Biochemist: Let's start with the sequences. The target is the dinitrogenase iron-molybdenum cofactor protein from Desulfovibrionales, possibly just one domain of it: MMKDERGRQVLVVVQDGQVAPRFDLALEVVMSRDDADSVRTLILAQNSAEKLCHLILESGIDAVICGGIEEEHHQFLAWKKVKITDNVIGPMEWALDRWKAGLLKPGDIFERCVGWTASSHGES
The binder is a nanobody, and this is its starting sequence: QVQLQESGGGLVQAGGSLRLSCAASGNTDSIFYMGWYRQAPGKEREFVASILLGDFLEYADSVKGRFTISRDNAKNTVYLQMNSLKPEDTAVYYCAVNREFNFRDWDEYKYWGQGTQVTVSS

Here is the predicted structure of the unmutated complex.
Amino acid sequence: MMKDERGRQVLVVVQDGQVAPRFDLALEVVMSRDDADSVRTLILAQNSAEKLCHLILESGIDAVICGGIEEEHHQFLAWKKVKITDNVIGPMEWALDRWKAGLLKPGDIFERCVGWTASSHGES
Amino acid sequence: QVQLQESGGGLVQAGGSLRLSCAASGNTDSIFYMGWYRQAPGKEREFVASILLGDFLEYADSVKGRFTISRDNAKNTVYLQMNSLKPEDTAVYYCAVNREFNFRDWDEYKYWGQGTQVTVSS
């Protein structure tokens, strides 16, 4: 059959416009695709990693962007063939743009105009 | 087959409240998405609010903070609590459901109700 699914679907857990620091505590998710500019924002009244995982699987999400995620949930989603880019720190739109460009990696931190990186020369 | 029955529309003064209900019946297993749309005279149908998997909520910007969507877990019934109503909210409100979430075709819904009229007088 086709590889007509060239667009991959992504979910970002969000807090206050940023990638949420904790997957299991997030109350907001943004869903998008790597071949579209549009996004959908969904809100969960009470945090639940179980409900988030359920949404991810039932919605056919291929990739998740988050901050910290407990190993249990990381392993579960990875076993279900969902790619996880974790330990991301920065604005949600920035993370999403980098993901769509194929440049987002685990541990990526949004660069501030005032340099303070702990790795100074590594600046990565 | 899924059948949808809306209720709760009516005439209300600006600033007032109404609660709409949509009961789904028939083959309701695996309903993924339930939501509300509205159509004012001379305008295109527009999204109002939705609830996915019973837990995830989505709202149009024009109704955030005034409308609340909810679901009765014991039944396939969704509610739309409409507060602080404005004349601009006057429209026929339609319930819609889909058994599958198709991210690529976000507005394609399989089942629609007949609609319930909401009229907000000033």
Which part of the target does it sit on?

Structural biologist: A mixed surface. Target Leu42, Leu44, Leu52 and Leu55 make a greasy patch, with charged Arg33, Arg40, Lys51 and Glu58 around it. CDR2 covers most of the patch, CDR3 reaches Met31, Arg33 and Arg40, and Phe32 in CDR1 touches Glu58. Each chain is numbered sequentially from its first residue. Nothing here is measured: the structures are computed, and the effect of each change is inferred from how a structure prediction model rates the interface.

Biochemist: Take Leu52Gly, in CDR2. Does it damage predicted binding to the target?

Structural biologist: It does; predicted binding suffers badly. Leu52 rests on target Leu42, and with glycine the model no longer settles on a confident placement. Glycine has no side chain to offer that greasy neighbor, which probably matters here.

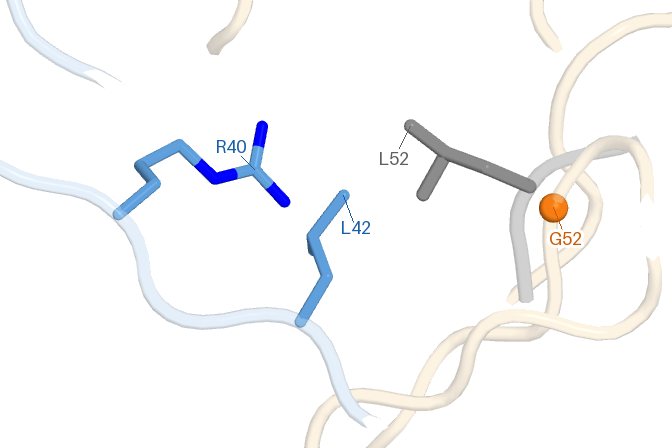
Close-up of Leu52Gly, with the old side chain in gray, the new one in orange, and target residues Arg40 and Leu42 in blue. The close-ups each come from a single predicted structure, whose polar contacts are dashed; some don't hold up in repeat predictions, and the text doesn't count them.

Biochemist: Now Leu52Ile in CDR2 together with Arg104Glu in CDR3. Is the binder with both changes predicted to be weaker or stronger?

Structural biologist: Stronger, by a plain margin, so both changes carry forward in the new running best. Ile52 keeps the contact with target Leu42. Arg104 sits near target Arg6, a like charge, whereas Glu104 forms a salt bridge with target Arg33, though target Asp35 is close by. The better charge pairing may help, but the two changes came together, so neither earns the credit alone.

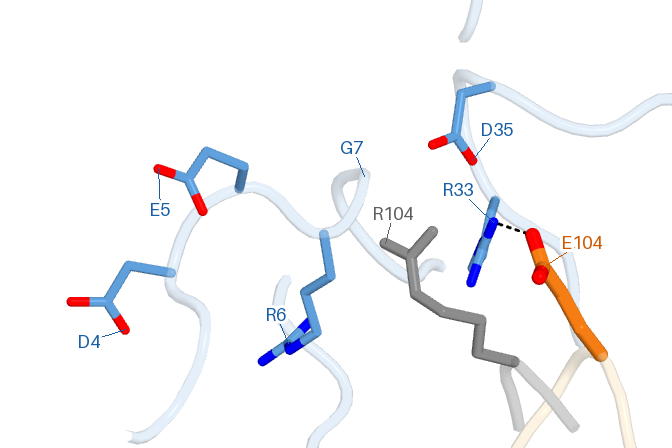
Close-up of Arg104Glu, with target residues Arg6, Arg33 and Asp35 among those drawn.

Biochemist: I need a binder predicted to be at least as good as the running best. Does the variant with Phe56Leu and Leu57Thr, both in CDR2, clear that bar?

Structural biologist: No, it falls far short in the prediction. Phe56 spreads over target Leu42, Leu44, Lys51, Leu52 and Leu55, while Leu57 packs against target Ile43 and pairs with it backbone to backbone. In the variant, neither new residue has a confidently modelled position. Losing greasy bulk at both sites is a likely reason, but this pair can't say which loss matters more.

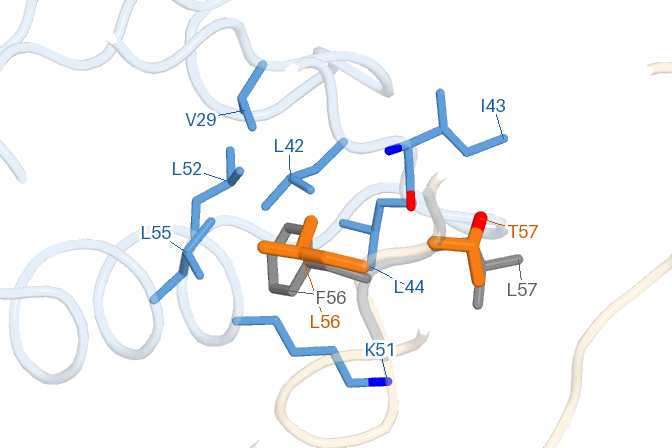
Close-up of Phe56Leu and Leu57Thr, with the variant laid onto the earlier design's pose and target residues Leu42, Ile43, Lys51 and Leu55 among those drawn.

Biochemist: Would swapping the running best for the variant with Leu53Tyr in CDR2 and Phe103Ile in CDR3 improve our predicted hit?

Structural biologist: No, it's a large predicted setback. Leu53 nestles against target His54, Leu55 and Glu58; Tyr53 only grazes His54. Phe103 covers target Met31, Ser32 and Arg33; Ile103 keeps Met31 alone. Phe32 also loses its contact with target Glu58. The larger, more polar tyrosine and the smaller isoleucine both seem to fit less well, though their effects can't be separated.

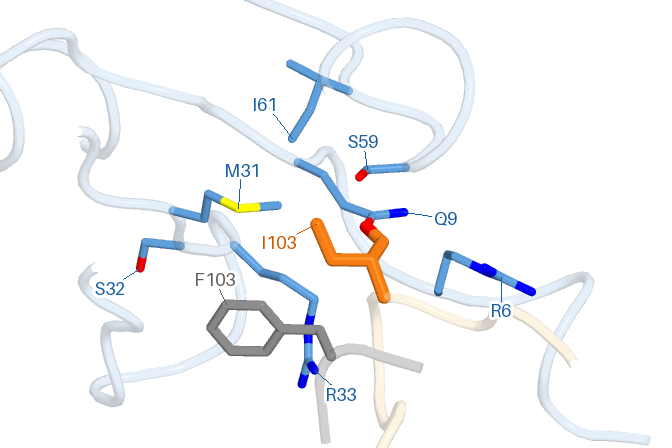
Close-up of Phe103Ile, with target residues Met31, Ser32 and Arg33 among those drawn.

Biochemist: Consider Phe56Leu again, this time with Phe101Leu in CDR3. Is the variant predicted to strengthen or weaken binding?

Structural biologist: To weaken it, and by a lot. Phe56 has the broad greasy contact I described, and Phe101 packs on target Met31 and Ser59. With leucine at both positions, the model has no confident placement for either. Two aromatic rings are gone at once, which plausibly costs contact area, but the blame stays shared.

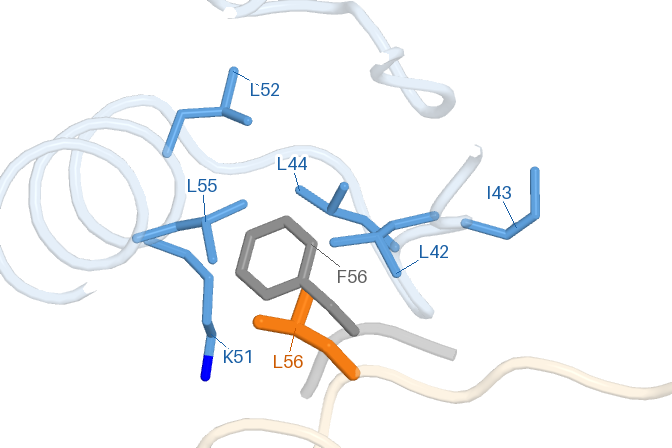
Close-up of Phe56Leu, with target residues Leu42, Leu44, Lys51, Leu52 and Leu55 among those drawn.

Biochemist: Leu53Ile, on its own in CDR2, is a subtle one. Does it damage predicted binding?

Structural biologist: It does, and severely. Yet Ile53 still touches the same target residues as Leu53: His54, Leu55 and Glu58. Nearby, Phe56 gains a contact with target Val29, and Asp55 no longer packs against target Lys51. Those shifts are too small to explain such a large predicted drop. Perhaps the branched side chain fits less well, but the contacts don't prove it.

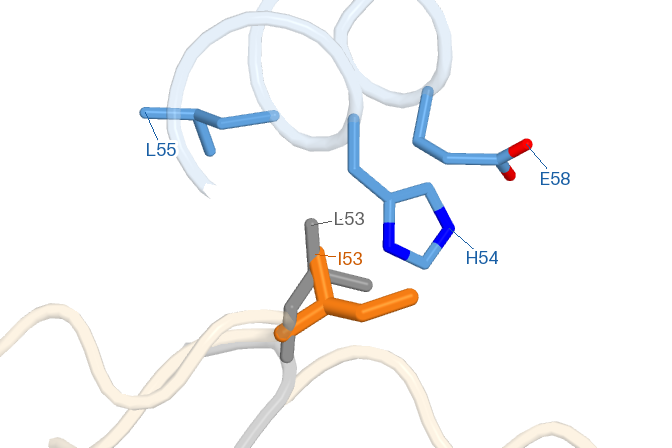
Close-up of Leu53Ile, with target residues His54, Leu55 and Glu58 drawn.

Biochemist: Try tyrosine for two of the phenylalanines: Phe56Tyr in CDR2 and Phe101Tyr in CDR3. Weaker or stronger, by prediction?

Structural biologist: Much weaker. Tyr56 keeps most of the packing, though not that on target Leu52, and its side chain hydrogen-bonds to the backbone of target Lys51 and Leu52. Tyr101 gives up Met31, keeps Ser59, and both packs on and hydrogen-bonds to target Gln9. So new hydrogen bonds don't rescue the variant. One possible reason is the cost of placing polar hydroxyls at a largely greasy contact.

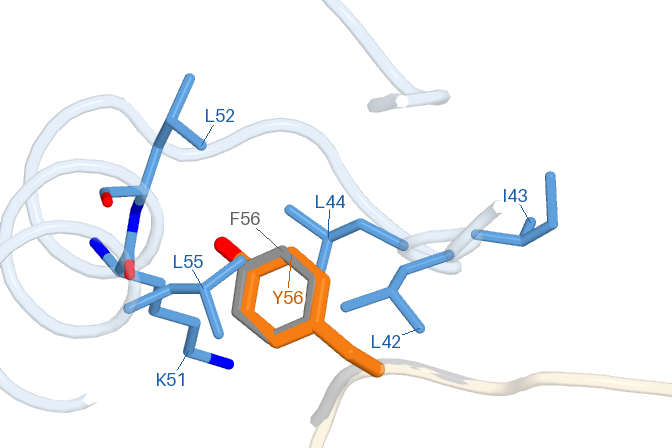
Close-up of Phe56Tyr, with target residues Leu42, Leu44, Lys51, Leu52 and Leu55 among those drawn.

Biochemist: Next to consider are Phe32Leu in CDR1 and Ile52Arg in CDR2. Does that variant at least match the running best in the predictions?

Structural biologist: No, it falls well short. Leu32 has no steady contact, where Phe32 touches target Glu58. Arg52 still packs on target Leu42 but brings its positive charge close to target Arg40. The nanobody's own Glu58 gains packing on Arg40, without making up the difference. Repulsion between the two arginines is a reasonable suspect, though the Phe32 change may contribute.

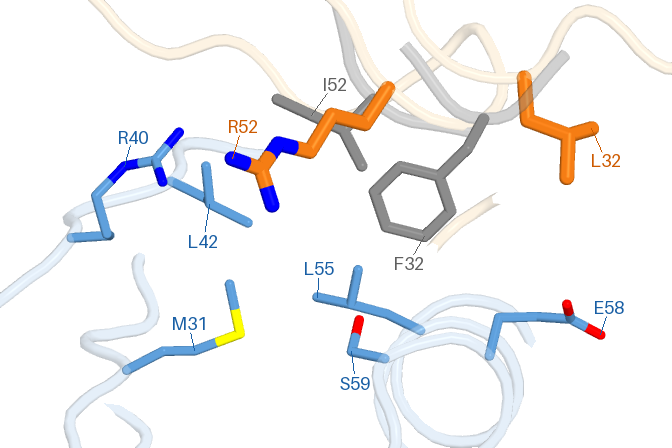
Close-up of Ile52Arg and Phe32Leu, with target residues Arg40, Leu42 and Glu58 among those drawn.

Biochemist: Would we improve the predicted hit by swapping in Glu104Arg and Lys110Ala, both in CDR3?

Structural biologist: No, it's a lateral change, so the running best stays. Glu104 pairs with target Arg33; Arg104 pairs with target Asp35 instead and sits near Arg33. Position 110 has no steady target contact before or after. Either charge can apparently find a partner here, which makes it harder to credit Glu104 with the earlier predicted gain.

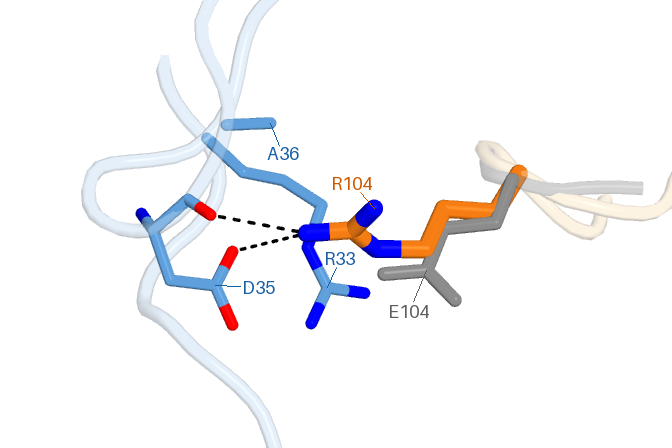
Close-up of Glu104Arg, with target residues Arg33, Asp35 and Ala36 drawn.

Biochemist: What about Leu57Asp alone, in CDR2? Is it predicted to strengthen or weaken binding?

Structural biologist: To weaken it greatly. The backbone hydrogen bond with target Ile43 survives, but the packing of Leu57 on Ile43 disappears. A charged side chain is a poor substitute for a greasy one beside isoleucine, so the backbone bond alone seems not to be enough.

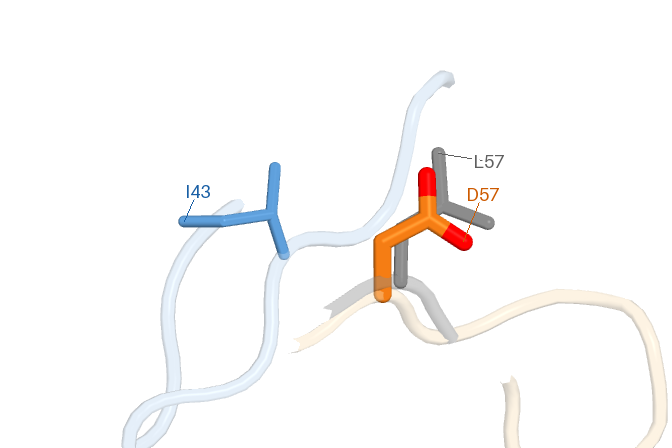
Close-up of Leu57Asp, with target residue Ile43 drawn.

Biochemist: Assess Glu58Tyr in CDR2 with Phe103Leu in CDR3. Is predicted binding damaged?

Structural biologist: Yes, heavily. The nanobody's Glu58 makes a salt bridge with target Arg40 and packs on target Leu42, while Phe103 covers Met31, Ser32 and Arg33. Neither replacement is placed with confidence. Tyrosine can't supply the negative charge that Arg40 pairs with, a probable part of the loss, but the two changes aren't separated.

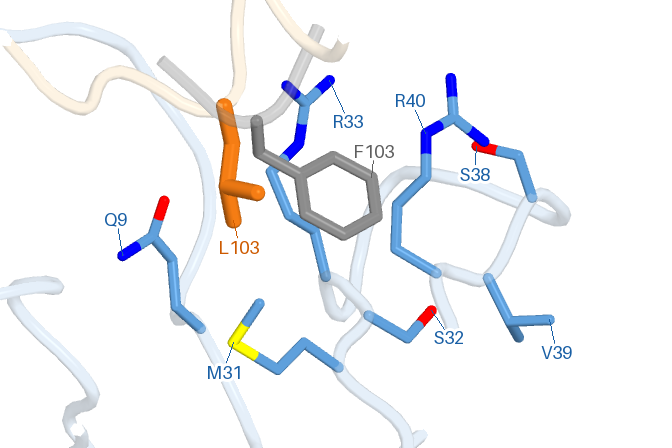
Close-up of Phe103Leu, with target residues Met31, Ser32, Arg33 and Arg40 among those drawn.

Biochemist: Then Phe32Thr in CDR1 with Phe56Ala in CDR2: is that binder predicted to be weaker or stronger?

Structural biologist: Far weaker. Thr32 has no steady contact with the target, and Ala56 keeps only Leu55 from the wide patch under Phe56. Leu53 also loses His54. Asp55 gains a backbone-to-backbone hydrogen bond with target Ala45, but that doesn't compensate. The loss of greasy surface fits the result, with both changes potentially involved.

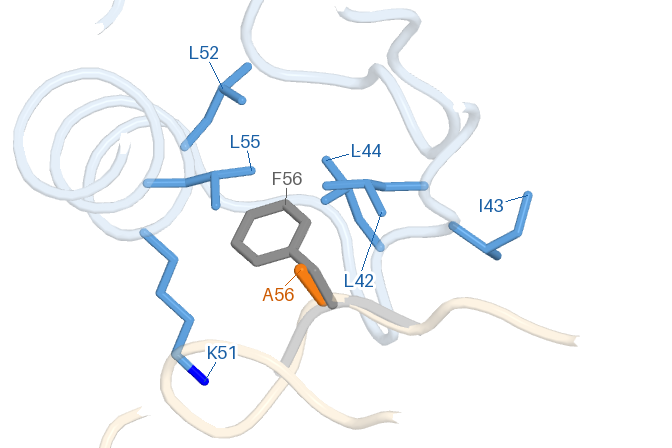
Close-up of Phe56Ala, with target residues Leu42, Leu44, Lys51, Leu52 and Leu55 among those drawn.

Biochemist: Trp106Arg, in CDR3, puts a positive charge where a large aromatic ring packs on target Arg40. Does it clear the bar of the running best in the predictions?

Structural biologist: Yes, and plainly surpasses it, so Arg106 joins the running best. The new side chain makes no steady contact itself, but the backbone of neighboring Asn102 gains a hydrogen bond to target Arg40. That bond may account for some of the gain; the contacts don't settle it.

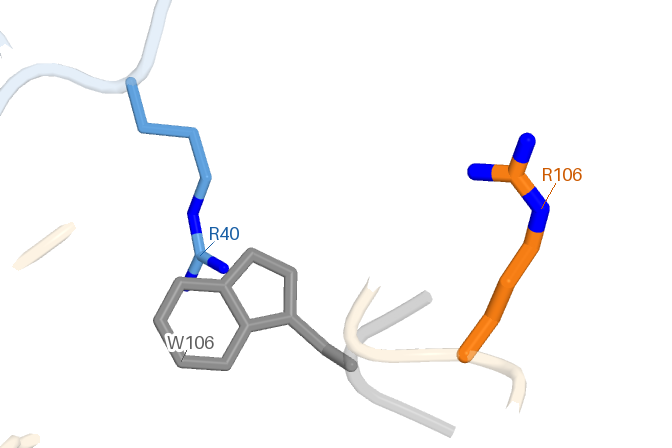
Close-up of Trp106Arg, with target residue Arg40 drawn.

Biochemist: Would taking Asp55Gly in CDR2 and Phe101Asp in CDR3 improve the predicted hit?

Structural biologist: No, a major predicted setback. Asp55 makes a salt bridge with target Lys51, and Phe101 now packs on Met31, Arg40 and Ser59. Both replacements lack a confident position. Glycine removes a charge that suits Lys51, and aspartate removes an aromatic ring, so either could be responsible.

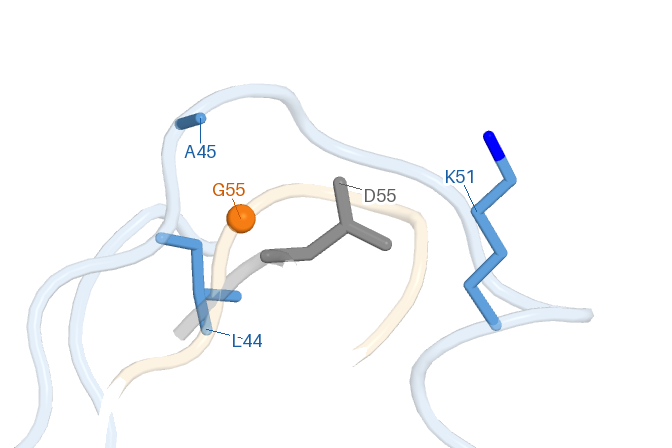
Close-up of Asp55Gly, with target residues Leu44, Ala45 and Lys51 drawn.

Biochemist: Is Arg99Phe, in CDR3, predicted to strengthen or weaken binding?

Structural biologist: Neither; predicted binding stays about the same, and the running best is kept. Neither arginine nor phenylalanine has a steady target contact at this position, which fits the flat result.

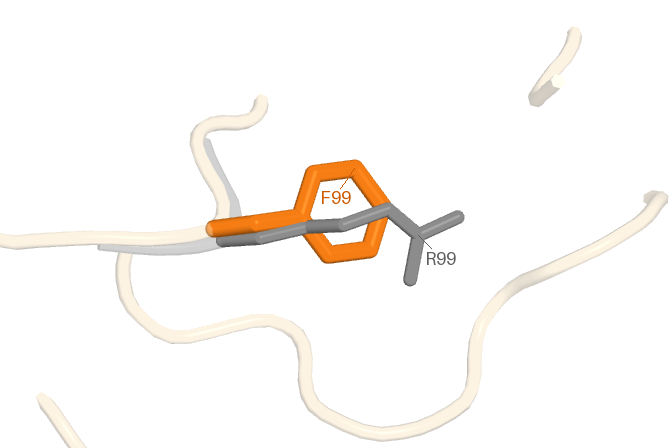
Close-up of Arg99Phe, with no target residue close enough to be drawn.

Biochemist: Does combining Phe32Lys in CDR1 with Phe101Leu in CDR3 damage predicted binding?

Structural biologist: It doesn't; predicted binding is stable, and the running best is unchanged. Lys32 replaces a packing contact with a salt bridge to target Glu58. Leu101 gives up Met31, Arg40 and Ser59 and packs on Glu58 instead. The new charge pair may offset the lost aromatic contact.

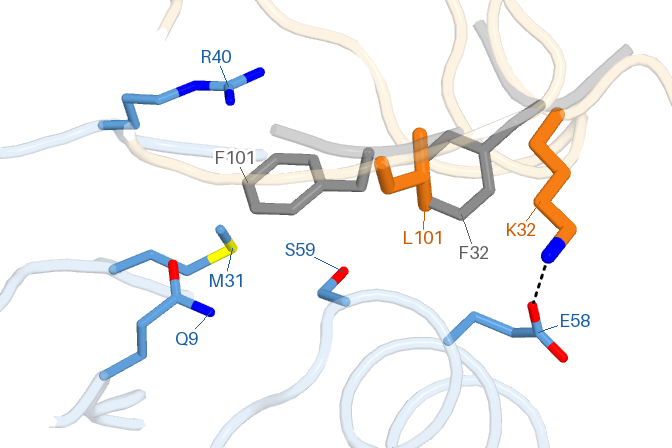
Close-up of Phe101Leu and Phe32Lys, with target residues Met31, Arg40, Glu58 and Ser59 among those drawn.

Biochemist: And Tyr33Ala in CDR1 with Asp105Asn in CDR3: weaker or stronger in the predictions?

Structural biologist: Stronger, plainly so, and both changes enter the running best. Neither position has a steady target contact before or after, so the contacts don't explain the gain or divide it between the two.

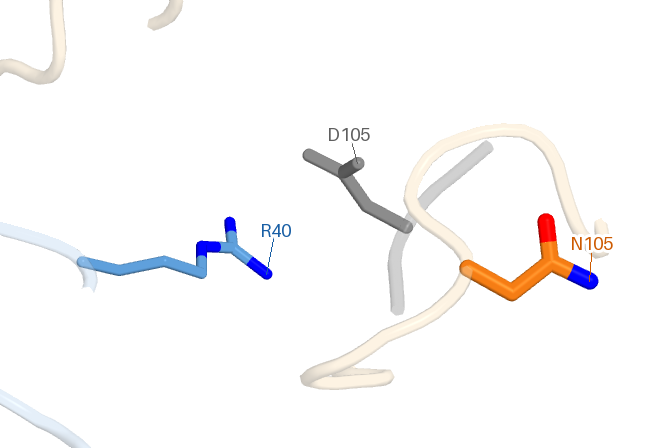
Close-up of Asp105Asn, with target residue Arg40 drawn.

Biochemist: So where does that leave the design?

Structural biologist: This last variant is the overall best, predicted to be far better than the start. It carries Leu52Ile, Arg104Glu, Trp106Arg, Tyr33Ala and Asp105Asn: QVQLQESGGGLVQAGGSLRLSCAASGNTDSIFAMGWYRQAPGKEREFVASIILGDFLEYADSVKGRFTISRDNAKNTVYLQMNSLKPEDTAVYYCAVNREFNFENRDEYKYWGQGTQVTVSS

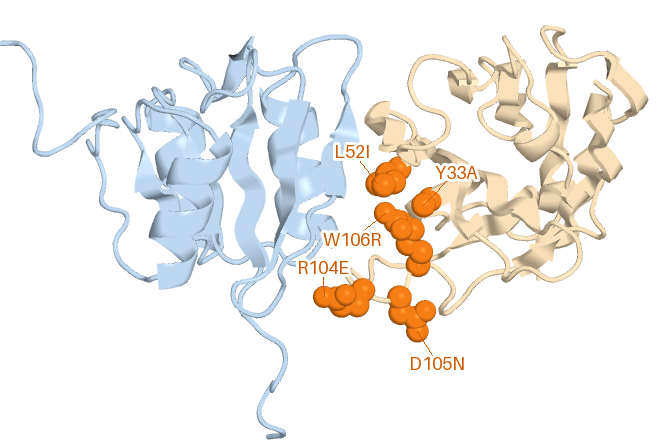
The whole final complex, with the target in pale blue, the binder in pale orange, and the side chains that differ from the start as orange spheres.

Biochemist: What, then, does this target want from a binder?

Structural biologist: The predictions favor a greasy CDR2 core with charges placed around it. Position 52 wants leucine or isoleucine against target Leu42; glycine alone is heavily penalized. Positions 53 and 57 favor leucine: isoleucine at 53 and aspartate at 57 each fail badly alone. Position 56 favors phenylalanine. Leucine, tyrosine and alanine all do far worse there, though always alongside another change.

Biochemist: And the charges and CDR3?

Structural biologist: Keep Asp55 facing target Lys51 and Glu58 facing target Arg40, with the caution that each was replaced only in a pair. Phe103 looks valuable on the same limited evidence. Position 101 is more forgiving, since leucine holds up when Lys32 is present, and position 32 can use an aromatic ring or a positive charge near target Glu58. Position 104 accepts either charge, while 106 favors arginine over tryptophan. Avoid trimming or charging the greasy core, and don't expect an added hydrogen bond to repair it. Positions without target contact still deserve attention: changing 33 and 105 together brings a predicted gain that the contacts can't explain.